# Changing a nanobody at its interface with a Cetobacterium nucleotidyltransferase family protein

The target, a nucleotidyltransferase family protein from Cetobacterium: MLKKDLYSHRSEILEICENEGIKKLMLFGSTAREESSSISDIDFLVEFKTNKSLFKIIALKHKLEDLLQNNVDLLTPDSLSPYFKNDVLKEAEIFYEA

The starting nanobody, numbered sequentially along its chain: QVQLQESGGGLVQAGGSLRLSCAASGTIFGVLSMGWYRQAPGKERELVAGIASGGSTKYADSVKGRFTISRDNAKNTVYLQMNSLKPEDTAVYYCAVHRRNADGLGGIRTYWGQGTQVTVSS

Backbone model:
Amino acid sequence: MLKKDLYSHRSEILEICENEGIKKLMLFGSTAREESSSISDIDFLVEFKTNKSLFKIIALKHKLEDLLQNNVDLLTPDSLSPYFKNDVLKEAEIFYEA
Amino acid sequence: QVQLQESGGGLVQAGGSLRLSCAASGTIFGVLSMGWYRQAPGKERELVAGIASGGSTKYADSVKGRFTISRDNAKNTVYLQMNSLKPEDTAVYYCAVHRRNADGLGGIRTYWGQGTQVTVSS
């Protein structure tokens, strides 16, 4: 997905974030770097206000994919590989913060 | 790559039972959970039942007490026993596998089956 197309859905994404108890949502990867194609995956790093089960994280992923009609990779700080953590945090940009 | 083979759908009268099965093949390393989703015409796709690799389960409220998910770990096969079926259970049922991406970043990829029709007549 192109970054401009993602941001055209910003108000809907922010509503989902509020309803799903998200503390912070950060965009990273090729979409954040403006190196993506229309079919590129969307990479988000998500922090929840409270711990969420695997099934709740997957439900959020699918809700975003249904909205955006694109694959969405949701990572949490705990699931993020330590080998990539610093690089991801350096390039990540805030999309939503409660 | 993950391939999913679904079976067990069909037509059944209200109060009846069906058993769905889904066999996963291909790259099964990193599977986090398997499950069943359904979509009726004009409605959003919803989780029906899921089972994590550690054995924990989740059910939609509308199916609790009537549906049971189980997994054969040796065969990478998930089953959905559907009892006391109602007309509102009529939908296409999709098997899904949730697998950790191989890219090392820690993301999750969903793989979908082709779907199997379940029709519950009144």

All structures here are predicted, and every effect is computed at the modelled interface rather than measured.

Round 1. The nanobody takes alanine in place of Ser33, a CDR1 residue resting against the target's Phe55. It is predicted to bind better and becomes the parent. Alanine keeps the contact, and its methyl group probably suits the aromatic ring better than a polar hydroxyl does.

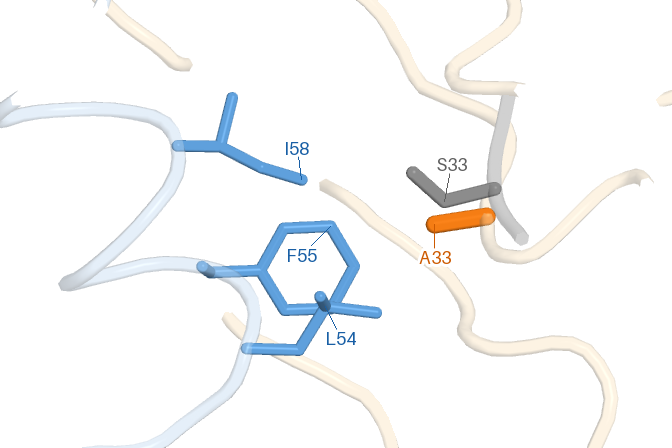
Alanine in place of Ser33 near Leu54, Phe55 and Ile58, with the old side chain gray, the new one orange and target residues blue. These views use one predicted model apiece and draw its polar contacts as dashes; the text goes by what most predictions agree on, which may be fewer bonds.

Round 2. The changes are arginine in place of Met34 (CDR1), asparagine in place of Gly54 (CDR2) and glutamine in place of Arg99 (CDR3). None of the old residues touches the target consistently. Predicted binding is tighter, so all three carry forward. Arg34 only grazes the target's Phe55 and the others still make no steady contact, leaving the gain unexplained.

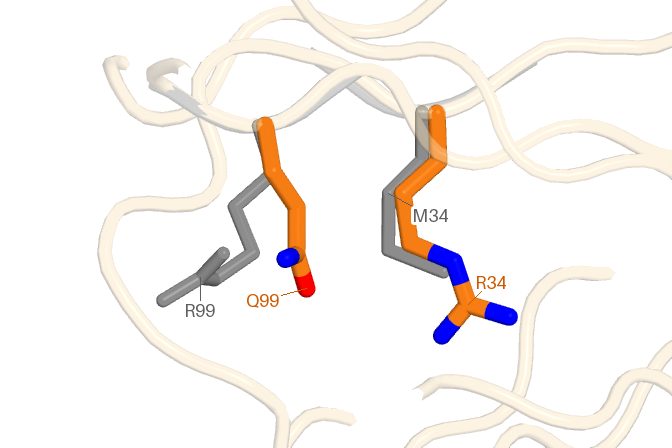
Arginine in place of Met34 and glutamine in place of Arg99, with no target residue close enough to draw.

Round 3. Arginine goes in place of Leu32, which brushes the target's Leu54. In CDR3 come serine in place of Asn101, hydrogen-bonded to target Asp73, and phenylalanine in place of Ile108, whose backbone bonds to target Lys61 and Asp73. This variant is predicted to bind far more weakly, and the parent stays. Arg32 meets Leu54, Ser101 keeps its bond, and Phe108 packs against target Ile57 and Lys61. However, the backbone bonds from position 108 to Asp73 and from Gly106 to target Ser79 disappear, suggesting a disturbed loop.

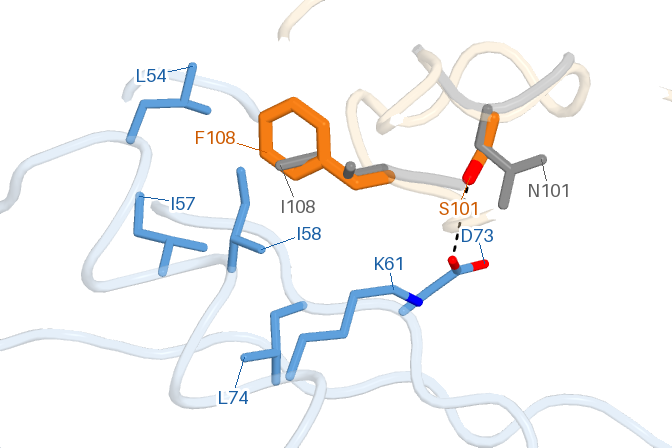
Phenylalanine in place of Ile108 and serine in place of Asn101, near target Ile57, Lys61 and Asp73.

Round 4. This round puts asparagine in place of Lys58 (CDR2), phenylalanine in place of His98 and proline in place of Leu105 (both CDR3). The old residues touch the target's Phe55, Ile58 and Phe84 respectively, and Leu105 also shares a backbone hydrogen bond with target Ser81. The design is predicted to bind better and is the new parent. Asn58 stays on Phe55, Phe98 spans target Ile58 and His62, and Pro105 adds target Phe28 and Leu75 to the leucine's contacts. Framework Tyr37 gains a hydrogen bond to His62, and Arg45 packs against it. CDR3 gives up two hydrogen bonds, but Asp103 also leaves the like-charged target Asp73. Broader nonpolar packing plausibly helps, though this round cannot apportion credit.

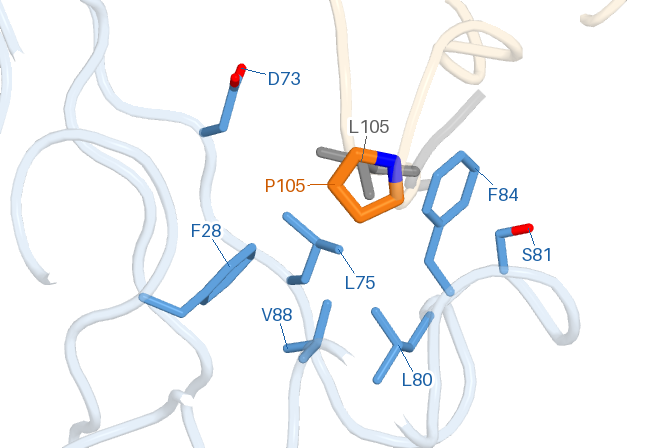
Proline in place of Leu105, among target Phe28, Leu75, Ser81 and Phe84.

Round 5. The single change is aspartate in place of Gly107, which lightly touches the target's Leu74, Leu75 and Ser79. Predicted binding is weaker, and the change is dropped. The new carboxylate presses against target Asp73, so charge repulsion is a likely cost, perhaps along with lost glycine flexibility.

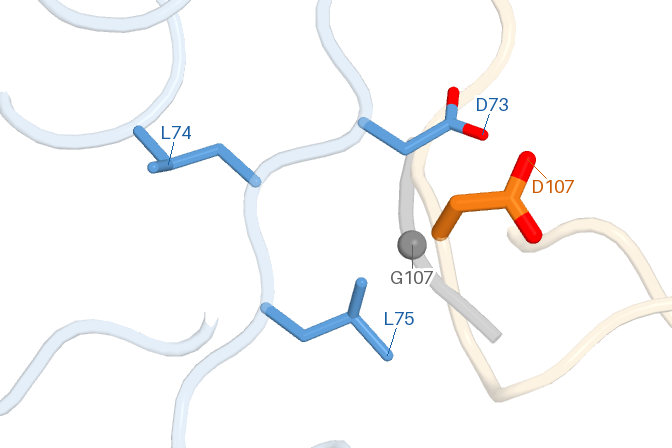
Aspartate in place of Gly107, beside target Asp73, Leu74 and Leu75.

Round 6. Arginine is tried in place of Gly50, a CDR2 residue just within reach of the target's Phe55. The variant is predicted to bind much worse and is set aside. Arg50 packs against Phe55, but Ala33 loses that ring, and Tyr37 and Arg45 lose their new contacts with target His62. A long side chain here probably crowds its neighbours out of position.

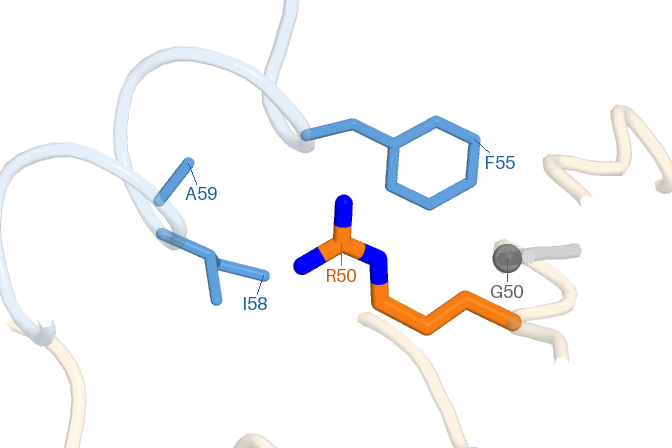
Arginine in place of Gly50, near target Phe55, Ile58 and Ala59.

Round 7. Next comes aspartate in place of Phe98, which lies across the target's Ile58 and His62. The prediction is for far weaker binding, so phenylalanine remains. Asp98 still touches Ile58 and hydrogen-bonds to His62, yet Ala33 leaves target Phe55, and Arg45 loses both His62 and its salt bridge to target Glu65. One hydrogen bond apparently cannot repay the loss of a broad nonpolar ring and the burial of a charge.

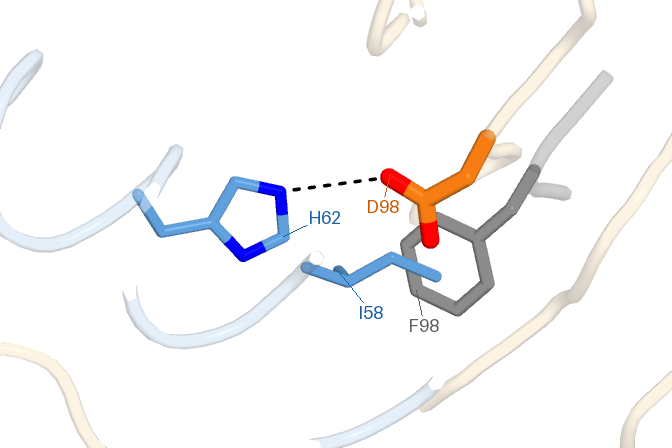
Aspartate in place of Phe98, facing target Ile58 and His62.

Round 8. The nanobody receives tyrosine in place of Gly50, alanine in place of Gly104 and valine in place of Ile108. The first glycine skims the target's Phe55, the second skims Ser81 and Phe84, and the isoleucine's backbone bonds to target Lys61. It is predicted to bind much worse, and the parent stands. No reliable binding pose emerges. Crowding at position 50 would fit round 6, but any of the changes could contribute.

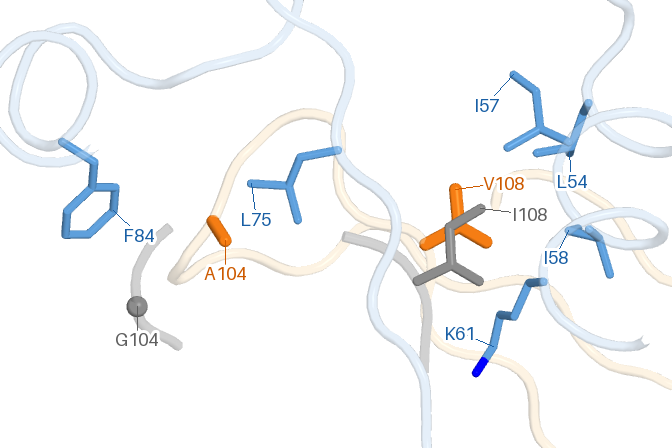
Valine in place of Ile108 and alanine in place of Gly104, near target Ile58, Lys61 and Phe84.

Round 9. CDR3 takes isoleucine in place of Pro105, asparagine in place of Gly107 and valine in place of Ile108. The proline holds the target's Phe28, Leu75, Ser81 and Phe84, the glycine brushes the stretch around Leu74, and Ile108 bonds to target Lys61. Predicted binding weakens sharply, and none is kept. Ile105 and Asn107 make only glancing contacts, while Val108 packs against target Ile58. With the backbone bonds to Ser81 and Lys61 both gone, the loop seems to have lost its anchors.

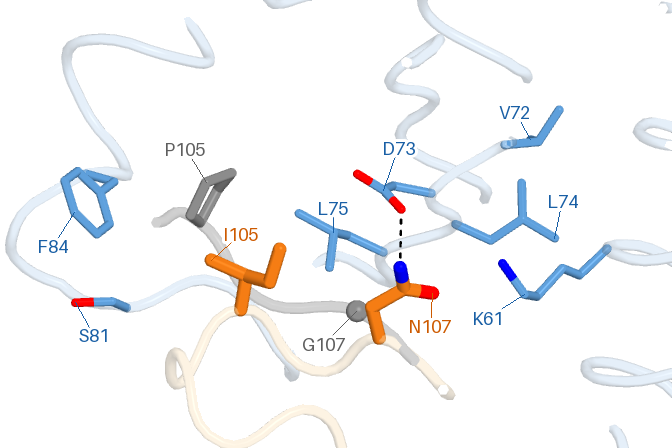
Isoleucine in place of Pro105 and asparagine in place of Gly107, near target Leu74, Leu75, Ser81 and Phe84.

Round 10. Here the changes are tryptophan in place of Leu32, threonine in place of Phe98 and leucine in place of Ile108. The old residues engage the target's Leu54, its Ile58 and His62, and its Lys61, respectively. The combination is predicted to bind far worse and is discarded. Trp32 spreads over target Leu54, Ile57 and Ile58, Leu108 adds a backbone bond to target Leu74, and Arg109 forms a salt bridge with target Asp41. But Thr98 misses His62, and Ala33 and Arg45 lose the same contacts as in round 7. The new contacts may not make up for the missing ring.

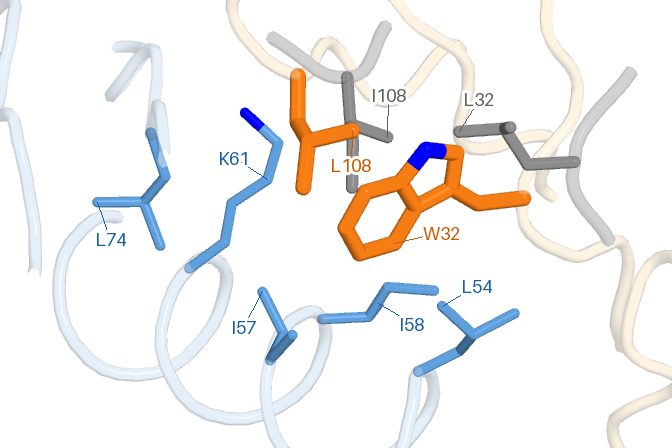
Leucine in place of Ile108 and tryptophan in place of Leu32, near target Leu54, Ile57, Ile58 and Lys61.

Round 11. The variant has glycine in place of Asn58, which touches the target's Phe55, isoleucine in place of Pro105 at the Phe28 patch, and leucine in place of the Lys61-bonded Ile108. It is predicted to bind much more weakly, leaving the parent unchanged. Leu108 gains contacts, but Gly58 hardly reaches Phe55 and Ile105 misses target Phe28 and Leu75. Leu32 and Ala52 also lose their packing, and Asp103 returns toward target Asp73. Thinner packing at both nonpolar patches is a plausible cause.

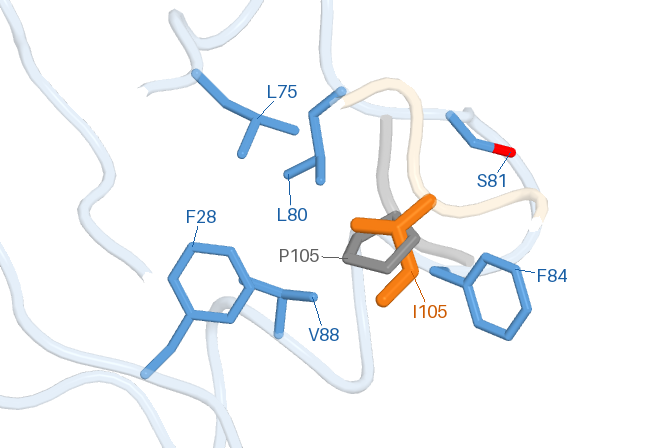
Isoleucine in place of Pro105, near target Phe28, Leu75, Ser81 and Phe84.

Round 12. This design carries tryptophan in place of Gly50, valine in place of Phe98 and isoleucine in place of Pro105. The old residues lie at the target's Phe55, its Ile58 and His62, and its Phe28 patch. Binding is predicted to be worse, so the parent holds. Trp50 covers Phe55, Ile58 and His62, possibly filling some space vacated by the smaller Val98. Still, Ala33 and Arg45 lose contacts, and Ile105 again misses target Phe28 and Leu75.

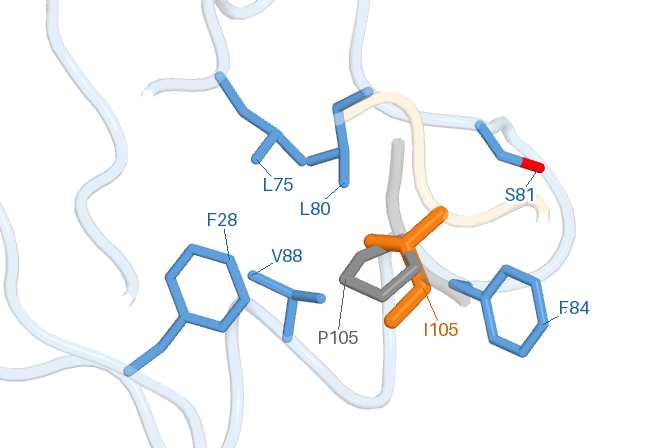
Isoleucine in place of Pro105, with target Phe28, Leu75, Leu80 and Phe84 around it.

Round 13. The changes are lysine in place of Ala33, phenylalanine in place of Arg34 and isoleucine in place of Gly106. Ala33 packs against the target's Phe55, Arg34 grazes it, and Gly106 brushes target Leu75 and Ser79. Far weaker binding is predicted, and all three are dropped. The model finds no dependable pose, so crowding where small residues sat is only a guess.

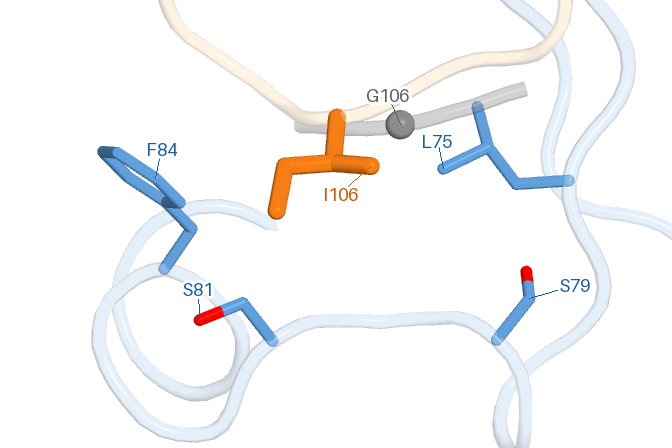
Isoleucine in place of Gly106, near target Leu75, Ser79, Ser81 and Phe84.

Round 14. CDR3 receives glutamine in place of Phe98, proline in place of Gly107 and leucine in place of Ile108. The old residues meet the target's Ile58 and His62, the stretch around Leu74, and Lys61, respectively. This version is predicted to bind much worse and goes no further. Its pose is uncertain, but losing the ring while stiffening a flexible glycine position could account for the result.

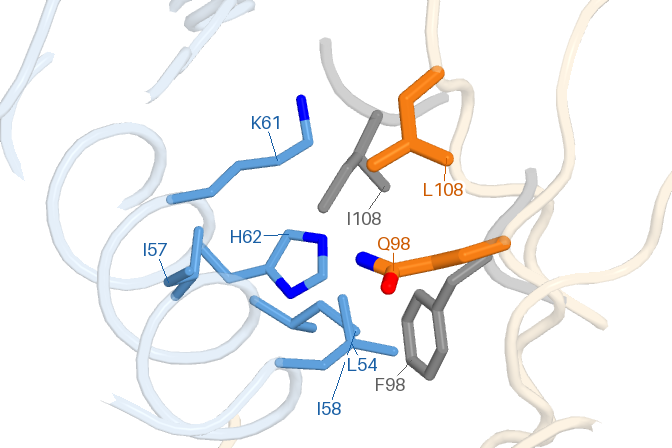
Leucine in place of Ile108 and glutamine in place of Phe98, overlaid on the parent's pose near target Ile58, Lys61 and His62.

Round 15. Methionine goes in place of Asn58, on the target's Phe55, and phenylalanine in place of both Gly104 and Gly107, which lightly touch the surface around target Phe84 and Leu75. The design is predicted to bind more weakly and is not retained. Met58 stays on Phe55, Phe104 meets Phe84, and Phe107 covers target Phe28 and Asp73 through Leu75. Pro105, however, loses Phe28, Leu75 and its bond to target Ser81. The added rings appear to compete with the proline for the same surface.

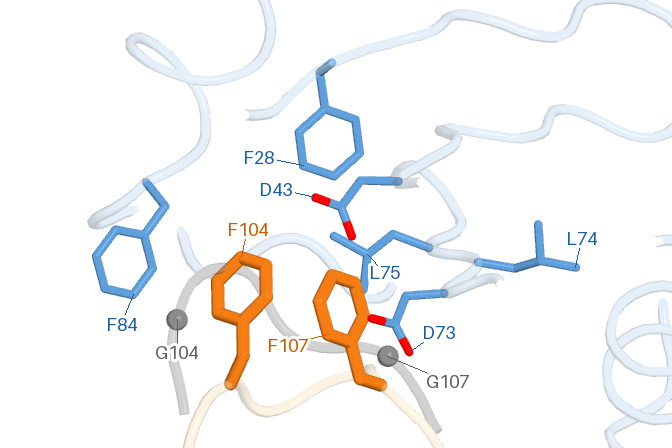
Phenylalanine in place of Gly107 and Gly104, near target Phe28, Asp73, Leu75 and Phe84.

Round 16. The nanobody takes glutamine in place of Ala33 and glutamate in place of Ala52, both against the target's Phe55, plus lysine in place of Gly104, which skims target Ser81 and Phe84. Predicted binding is far worse, and the parent remains. No trustworthy pose is found. Long polar side chains may be poorly suited to these sites beside aromatic rings.

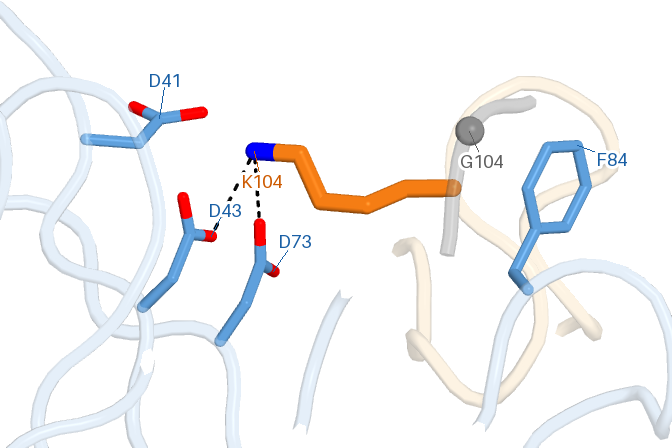
Lysine in place of Gly104, near target Asp41, Asp43, Asp73 and Phe84.

Round 17. Lysine in place of Asn58, which contacts the target's Phe55, reverses one change from round 4. The variant is predicted to bind worse, so asparagine stays. Lys58 still touches Phe55, but Tyr37 loses its bond to target His62, and Arg45 loses His62 and Glu65. This isolates a benefit of asparagine over lysine, perhaps through better seating of the framework.

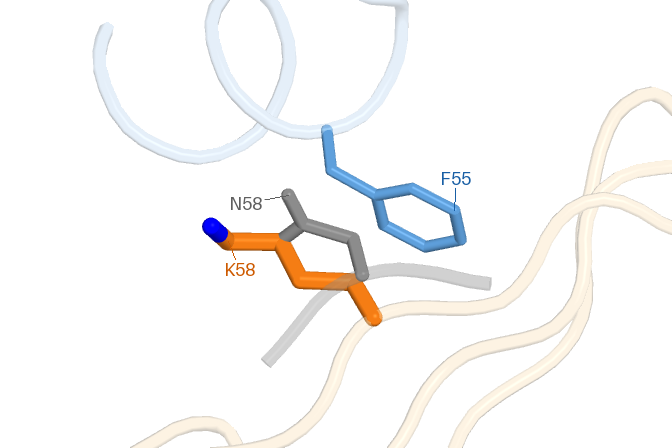
Lysine in place of Asn58, beside target Phe55.

Round 18. The changes are lysine in place of Asn58, at the target's Phe55, threonine in place of Gln99, which has no steady contact, and leucine in place of Pro105, at the target's Phe28 patch. The design is predicted to bind far more weakly and is not adopted. Lys58 still meets Phe55 and Thr99 stays clear, while Leu105 keeps target Ser81 and Phe84 but misses Phe28 and Leu75. Tyr37 and Arg45 loosen their hold on target His62. The larger drop than in round 17 points to proline's value, although Thr99 could share the blame.

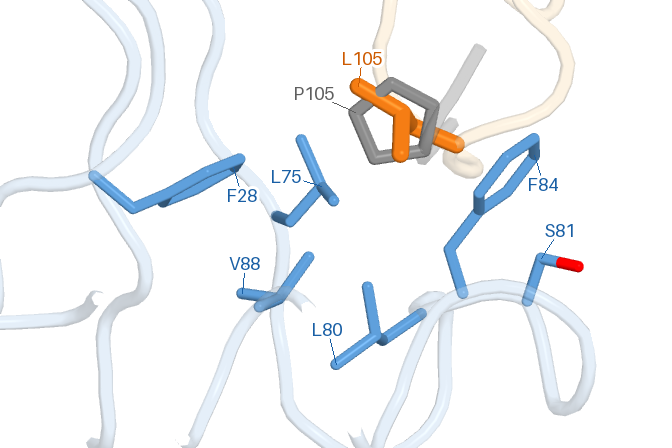
Leucine in place of Pro105, near target Phe28, Leu75, Ser81 and Phe84.

The best design is the parent from round 4, which combines the changes of rounds 1, 2 and 4. It has a confidently modelled interface and is predicted to bind far better than the start.

Its sequence: QVQLQESGGGLVQAGGSLRLSCAASGTIFGVLARGWYRQAPGKERELVAGIASNGSTNYADSVKGRFTISRDNAKNTVYLQMNSLKPEDTAVYYCAVFQRNADGPGGIRTYWGQGTQVTVSS

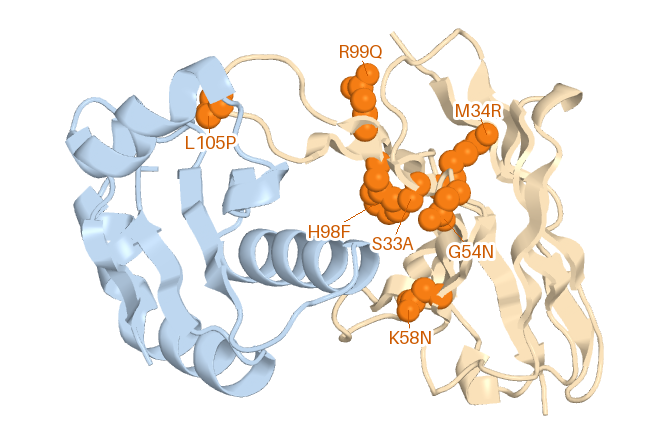
The final complex, with the target pale blue, the nanobody pale orange and side chains that differ from the start as orange spheres.

The predictions favor a binder that covers two patches on this target. On the helical patch, the target's Phe55 is best surrounded by compact, uncharged nanobody residues: Ala33, Ala52 and Asn58, with framework Leu47 alongside and Gly50 leaving room. Leu32 covers target Leu54, and an aromatic ring at position 98 spans target Ile58 and His62. Tyr37, Arg45, Thr110 and Trp112 enclose His62, while Arg45 pairs with target Glu65 and Asp66.

On the second patch, the predictions favor proline at nanobody position 105, against target Phe28, Leu75 and Phe84. Backbone bonds from Pro105 to target Ser81 and from Ile108 to target Lys61 anchor the loop. Glycines at 104, 106 and 107 and isoleucine at 108 are best left alone, although most of that evidence comes from combined changes. The things to avoid are negative charge near target Asp73, bulk at nanobody position 50, lysine at 58, small or polar residues at 98, and new contacts that displace existing ones.